The site on this ABM domain-containing protein poses a mixed chemical problem. Its helices and loops present small residues with exposed backbone, a few hydrophobic side chains and charges of both signs, all of which a binder must accommodate at once. The binder here is a nanobody, numbered sequentially along its chain, as is the target. All structures and outcomes are computed, and none is measured.

Target sequence: MAITINIYYSGTNGGAREFAKEMIASGIVEAIRAEKGNSRYEYFFPMDDEETVLLIDSWTDQEALDKHHASPMMTRITELREKYDLHMKVERYVSDVTDPLTKDAAFIRK

Starting nanobody: QVQLQESGGGLVQAGGSLRLSCAASGSLSDDYVMGWYRQAPGKQREFVAISTDDRTRYAGSVKGRFTISRDNAKNTVYLQMNSLEPEDTAVYYCNVIEKFDQYWGQGTQVTVSA

Structure prediction before any mutation:
Amino acid sequence: MAITINIYYSGTNGGAREFAKEMIASGIVEAIRAEKGNSRYEYFFPMDDEETVLLIDSWTDQEALDKHHASPMMTRITELREKYDLHMKVERYVSDVTDPLTKDAAFIRK
Amino acid sequence: QVQLQESGGGLVQAGGSLRLSCAASGSLSDDYVMGWYRQAPGKQREFVAISTDDRTRYAGSVKGRFTISRDNAKNTVYLQMNSLEPEDTAVYYCNVIEKFDQYWGQGTQVTVSA
Repeated sequence: MAITINIYYSGTNGGAREFAKEMIASGIVEAIRAEKGNSRYEYFFPMDDEETVLLIDSWTDQEALDKHHASPMMTRITELREKYDLHMKVERYVSDVTDPLTKDAAFIRK
Repeated sequence: QVQLQESGGGLVQAGGSLRLSCAASGSLSDDYVMGWYRQAPGKQREFVAISTDDRTRYAGSVKGRFTISRDNAKNTVYLQMNSLEPEDTAVYYCNVIEKFDQYWGQGTQVTVSA
């Protein structure tokens, strides 16, 4: 089953946004996107909270996520989290394969 | 500790081809990733291509025209650039990410004339 991890990074003095910029600029984000089974790795800025950055981080299965956690990218990520003194709220979701959004289709603009 | 040697840049007319290479030397961990980025004057550095043991990925603007390949025995990555356009004009940087650190090359200039 596909897994999505939402990570809400909280920092101070703009640290969470600087962390996200450094993740992109260093090449780490594209390296993660090239890992087997990564289907999404994308940062978002909340409209009402400048000290929080959301990461949406999706994997095809638990095996892919486990390999990511063992990869050299996790060492890089951990160092950057410490550099910017970030704290995290983490939410884990699995895909609902029984709901293909058929009920919602009438409300979705294409 | 890790040194990157880039080569293959230059001046070419639109529609032409170039092949970039980047060799990494020094003490690399066993598990590392190599790729290419580029920076045009006045713009932010942007992703071009990356190669891992698992797969390759390309920026949308170069997909179908550029091909990345990797020689793990030589710790070298290549970028074959075909059907070059003036918009491909930039300094191209090699990137290596490994367990202990990440590295950037000095860059090689690619100039595509109309």

Each mutant is built on and compared with the reference, the best design so far, which is initially the starting nanobody.

## Mutant 1: F100K

Phe100, in the binder's CDR3, hydrogen-bonds through its backbone to target Arg76. With lysine here, the design ranks far worse and has no reliable pose. A backbone bond does not explain this side-chain preference, but the ring may help shape the loop.

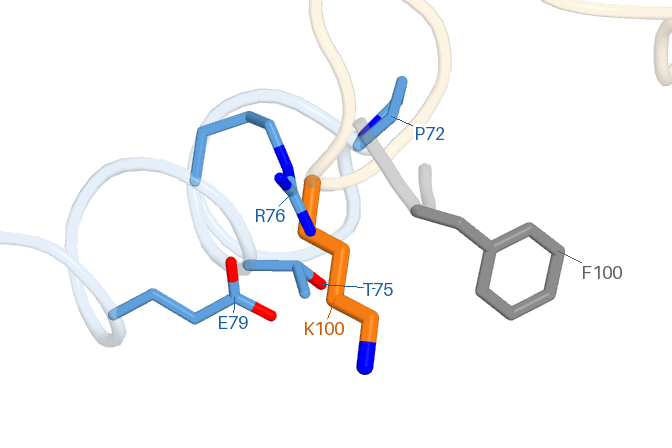
F100K overlaid on the reference pose near target Pro72, Thr75, Arg76 and Glu79, with the old side chain gray, the new one orange and target residues blue. Dashes in these pictures mark polar contacts in a single prediction; some don't hold up in repeat predictions, and the text doesn't count them.

## Mutant 2: R57K

Arg57 in CDR2 forms a salt bridge with target Glu30 and rests against Arg33 and Ala34. The swap is predicted to be deleterious. Lysine keeps all three contacts, so they do not explain the result. Elsewhere, binder Thr52 and Asp54 lose hydrogen bonds while Tyr37 gains one.

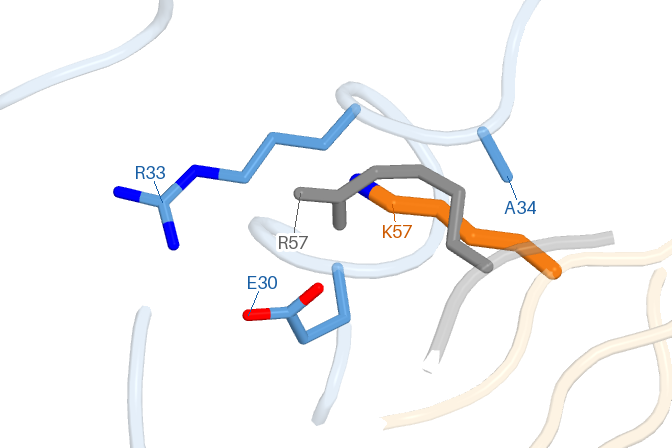
R57K beside target Glu30, Arg33 and Ala34.

## Mutant 3: D54E+K99Y

Asp54 in CDR2 lies against target Lys36 and hydrogen-bonds to its backbone, while Lys99 in CDR3 grazes target Pro72, Thr75 and Arg76. The pair ranks far worse. Its placement is uncertain, and neither swap can be singled out.

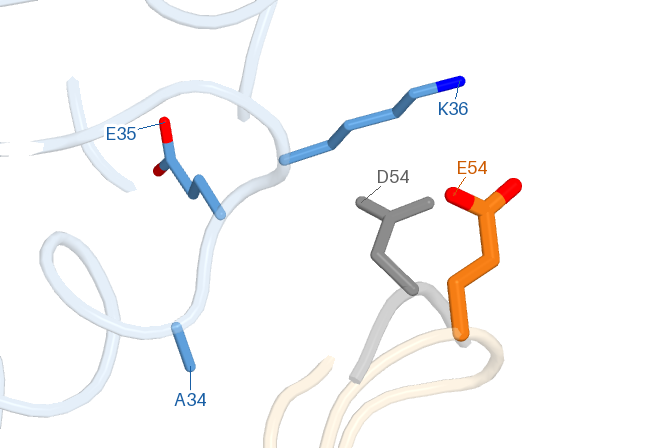
D54E overlaid on the reference pose near target Ala34, Glu35 and Lys36.

## Mutant 4: D54Y+K99F

Aromatic rings replace both Asp54, the partner of target Lys36, and the lightly engaged Lys99. The predicted effect is strongly deleterious, with no dependable pose. Both this pair and the previous one put a ring at position 99, a possible but unproven common cause.

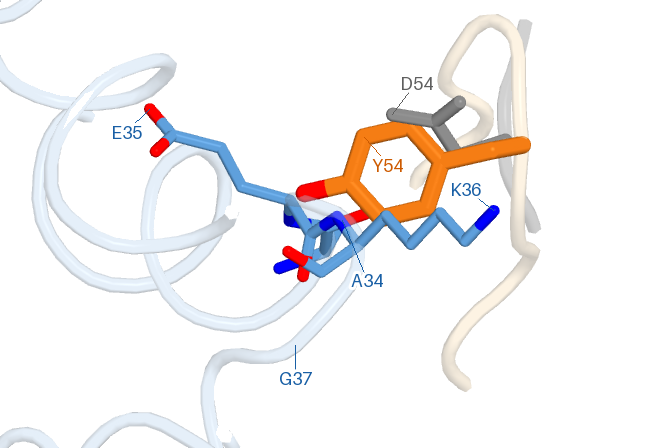
D54Y overlaid on the reference pose near target Ala34, Glu35, Lys36 and Gly37.

## Mutant 5: D31G+F100A

Asp31 in CDR1 touches target Pro72, and Phe100 makes its backbone bond to target Arg76. Trimming both yields a design that ranks far worse and cannot be placed with confidence. Losing the ring may matter again, although D31G could also contribute.

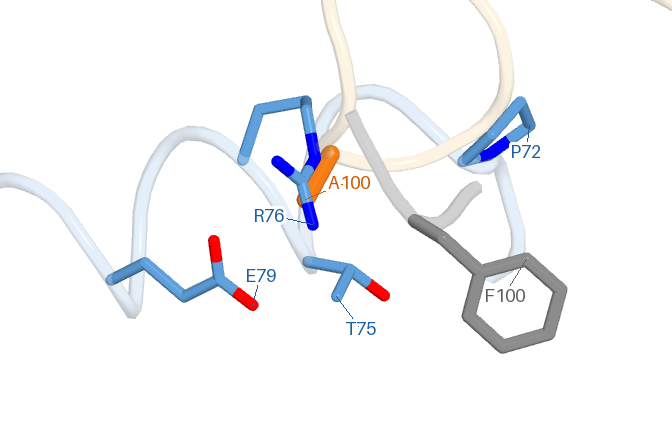
F100A overlaid on the reference pose near target Pro72, Thr75, Arg76 and Glu79.

## Mutant 6: D101E

Asp101 in CDR3 forms a salt bridge with target Arg76. Lengthening it by one methylene is predicted to be deleterious. Glu101 makes no persistent target contact, and binder Ile97 loses touch with target Gly27. Negative charge alone appears insufficient.

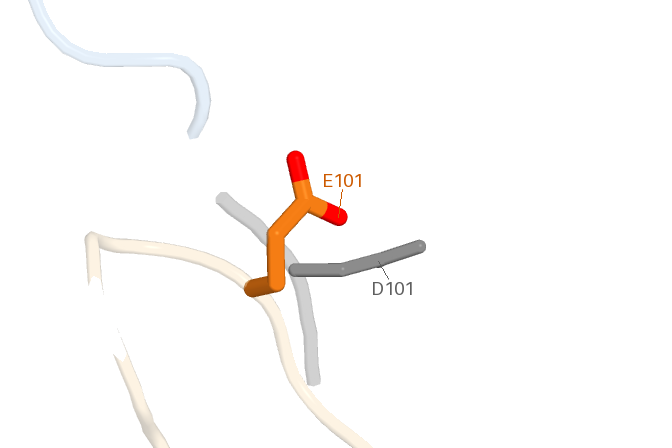
D101E, with the old binder overlaid on the new pose and no target residue close enough to draw.

## Mutant 7: D101L

Leucine replaces the same aspartate that pairs with target Arg76. This mutant ranks worse, and its pose is unresolved. Leucine cannot form a salt bridge, and its extra bulk may fit poorly.

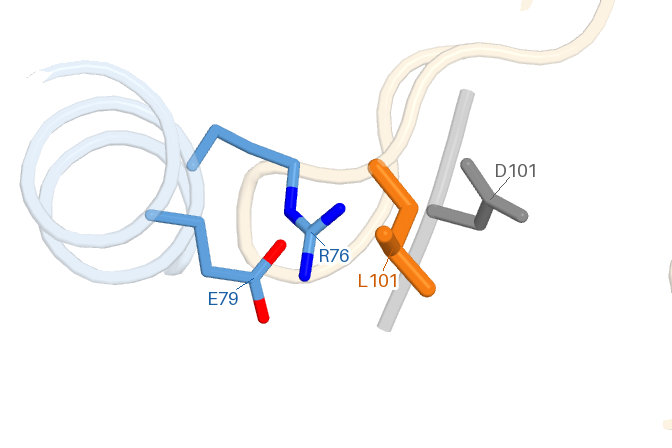
D101L overlaid on the reference pose near target Arg76 and Glu79.

## Mutant 8: D101R

This swap reverses the charge of Asp101 opposite target Arg76. It ranks worse, without a trustworthy pose. Repulsion is plausible, but acidic, neutral and basic replacements have all lost ground, and each is larger than aspartate.

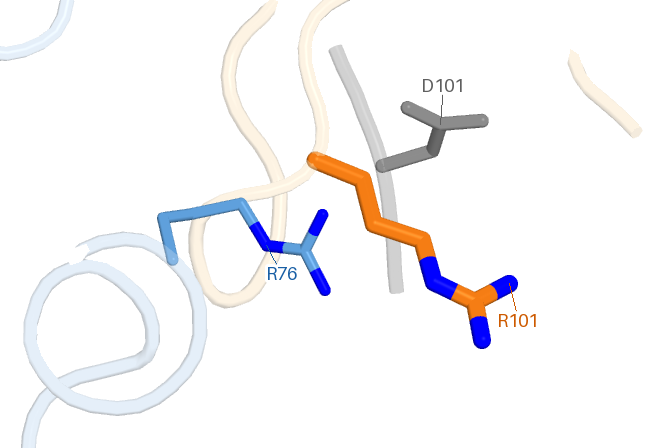
D101R overlaid on the reference pose near target Arg76.

## Mutant 9: F100R

Arginine replaces Phe100, whose backbone bonds to target Arg76. The prediction is strongly deleterious, and no clear pose emerges. As with lysine, a flexible cation seems a poor substitute for the ring.

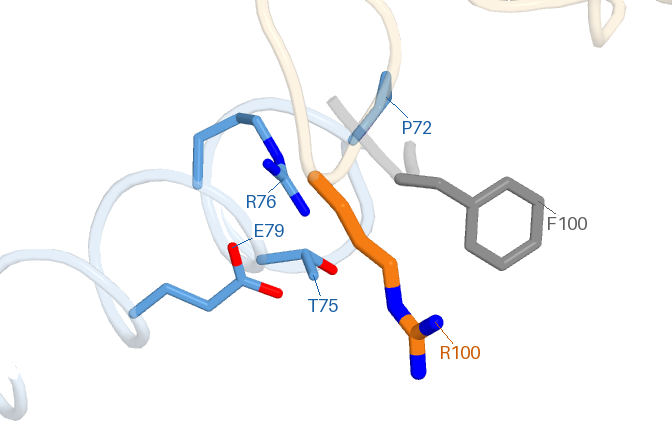
F100R overlaid on the reference pose near target Pro72, Thr75, Arg76 and Glu79.

## Mutant 10: I50L

Ile50 in CDR2 sits against target Glu30 and Ala31. Its isomer leucine ranks far worse, with no credible placement. Since size and hydrophobicity are conserved, the position of the branch probably matters against this helix.

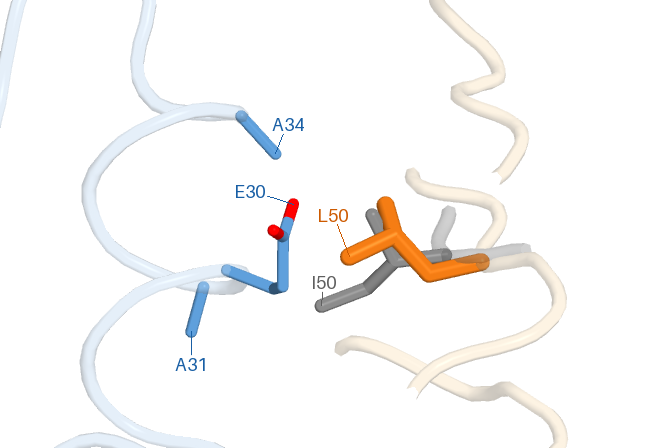
I50L near target Glu30, Ala31 and Ala34.

## Mutant 11: R55V+I97V

Arg55 in CDR2 hydrogen-bonds to the backbone of target Arg33 and Asn38 and touches Ala34. Ile97 in CDR3 nestles among target Gly27, Ile28, Met73 and Arg76. The double swap is predicted to be strongly deleterious, leaving the pose uncertain. Valine lacks arginine's hydrogen-bond donors and fills less space than isoleucine, and either loss could be responsible.

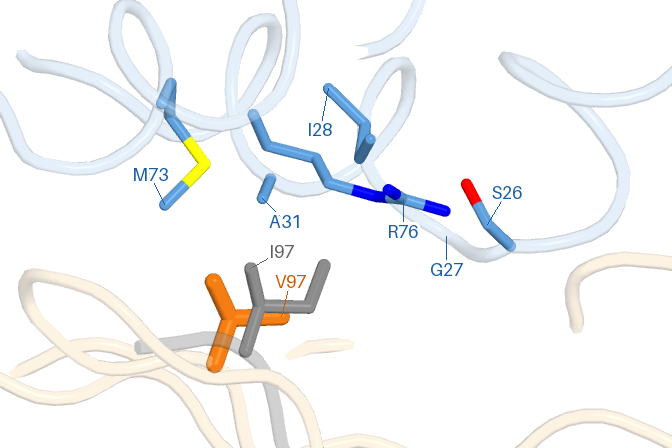
I97V near target Ser26, Gly27, Ile28, Ala31, Met73 and Arg76.

## Mutant 12: Q102N

Gln102 in CDR3 leans against target Ser26. Shortening it ranks better, and this mutant becomes the reference. Asn102 hydrogen-bonds to the backbone of Ser26, and the shorter amide may hold that geometry with less flexibility to give up.

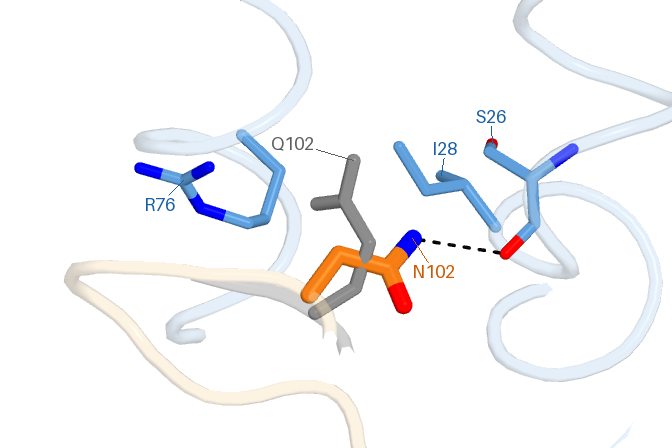
Q102N beside target Ser26, Ile28 and Arg76.

## Mutant 13: K99P

In the new reference, Lys99 contacts target Pro72 and Thr75 and bonds through its backbone to Arg76. Proline is predicted to be deleterious. It retains the first two contacts but loses the hydrogen bond, perhaps because its ring constrains the backbone and removes the amide hydrogen.

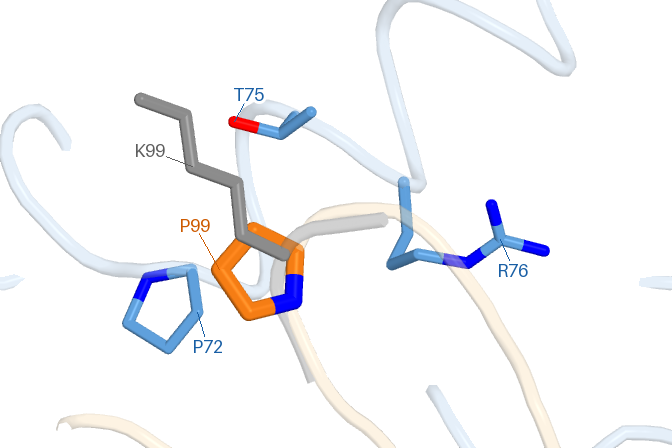
K99P beside target Pro72, Thr75 and Arg76.

## Mutant 14: D54E+D101G

Asp54 now forms a salt bridge with target Lys67 in addition to its contact and hydrogen bond with Lys36, while Asp101 only brushes target Arg76. The pair is predicted to be beneficial and joins Q102N in the reference.

Glu54 keeps only the contact with Lys36, and Gly101 remains marginal to the interface. Binder Arg55 gains contact with target Lys36, but Thr52, Arg55 and Phe100 each lose a hydrogen bond. The contacts do not explain the gain. Glycine may relax CDR3, although neither swap is isolated.

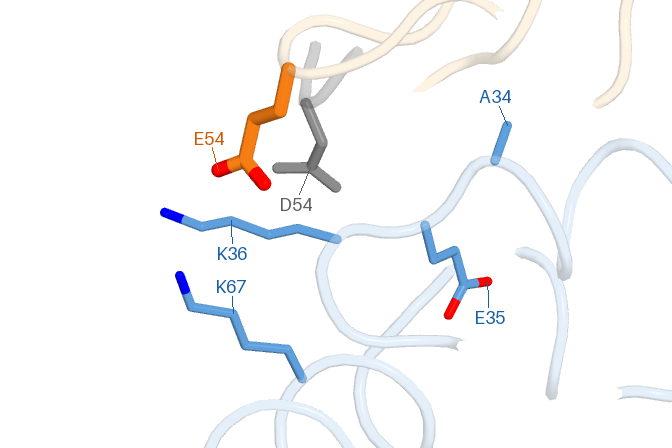
D54E beside target Ala34, Glu35, Lys36 and Lys67.

## Mutant 15: R57N

Arg57 bridges to target Glu30 and touches Ala34, but also lies against the like-charged Arg33. The swap is predicted to be neutral, so the reference stays. Asn57 hydrogen-bonds to the backbone of Arg33 and keeps the Ala34 contact. That bond and reduced repulsion may offset the lost salt bridge.

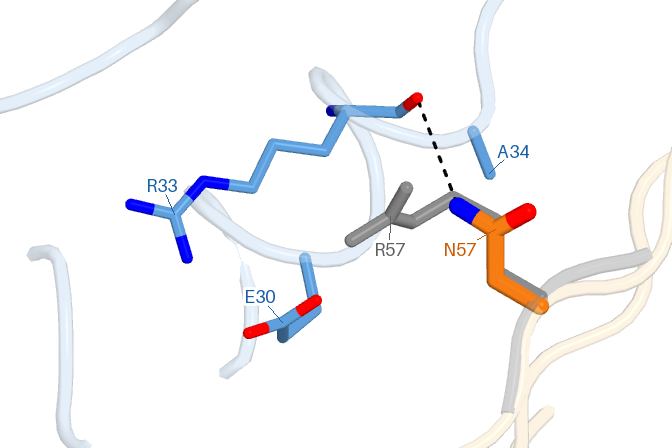
R57N beside target Glu30, Arg33 and Ala34.

## Mutant 16: I97H

Ile97 occupies the patch formed by target Gly27, Ile28, Met73 and Arg76. Histidine ranks far worse. It adds hydrogen bonds to the backbone of target Ser26 and Gly27 and reaches Ala31, but loses Arg76. A flat, polar ring probably suits this partly hydrophobic patch less well than a branched aliphatic chain.

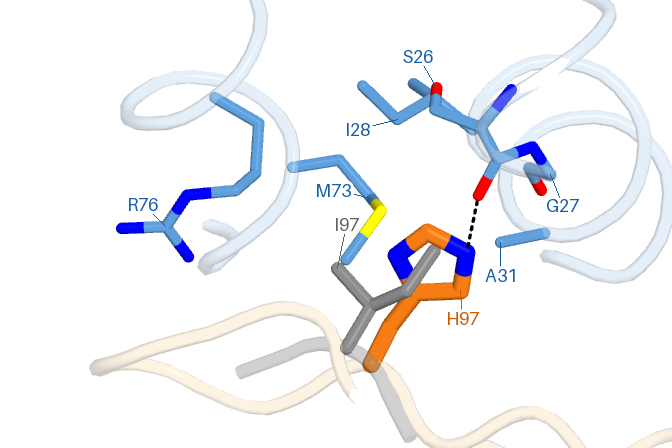
I97H among target Ser26, Gly27, Ile28, Ala31, Met73 and Arg76.

## Mutant 17: E54D+N102Q

Glu54 touches target Lys36, and Asn102 bonds to the backbone of target Ser26. Restoring both original residues while keeping Gly101 ranks far worse. Asp54 regains its bonds to target Lys36 and Lys67, and Gln102 also hydrogen-bonds to Ser26, so these contacts do not explain the drop. Binder Ile97 and Lys99 do lose touch with target Gly27 and Thr75, respectively. At least one of Glu54 and Asn102 appears important alongside Gly101.

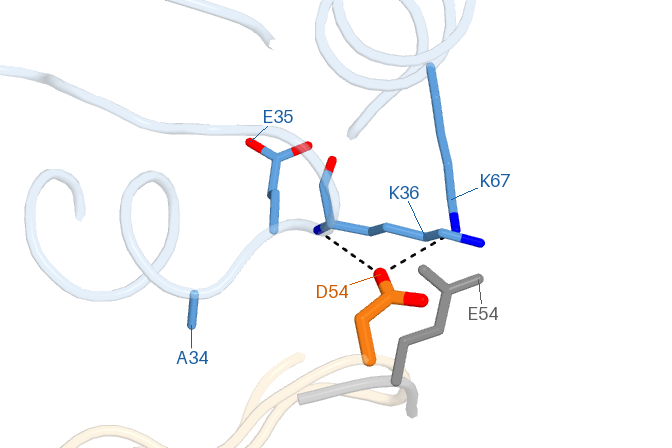
E54D beside target Ala34, Glu35, Lys36 and Lys67.

## What the predictions favor

The best design is mutant 14, which carries D54E+D101G+Q102N. It ranks far better than the starting nanobody, and its predicted interface is moderately confident.

Final nanobody: QVQLQESGGGLVQAGGSLRLSCAASGSLSDDYVMGWYRQAPGKQREFVAISTDERTRYAGSVKGRFTISRDNAKNTVYLQMNSLEPEDTAVYYCNVIEKFGNYWGQGTQVTVSA

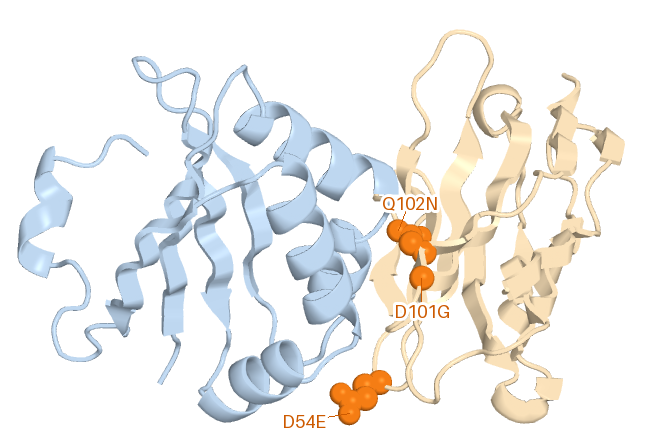
The final complex, with the target pale blue, the binder pale orange and side chains that differ from the start as orange spheres.

The predictions favor closely fitted aliphatic side chains: binder Ile50 against target Glu30 and Ala31, and Ile97 against target Gly27, Ile28, Met73 and Arg76. They also favor keeping the ring of Phe100, possibly for loop shape, and a short amide at position 102 beside the backbone of target Ser26. Binder Arg55 and framework residues Tyr37 and Arg45 bond to further target backbone, although none is tested alone.

Charge pairing seems more negotiable. Binder position 57 accepts arginine or asparagine, and Glu54 with Gly101 is favored as a pair in the presence of Asn102, although neither forms a salt bridge.

The swaps to avoid are leucine at binder position 50, lysine at 57, histidine at 97, proline at 99, cations at 100 and, at least in the starting design, larger side chains at 101. Aromatics at 99 are suspect but appear only in pairs. Against this target, shape appears to be a better guide than added hydrogen bonds or salt bridges.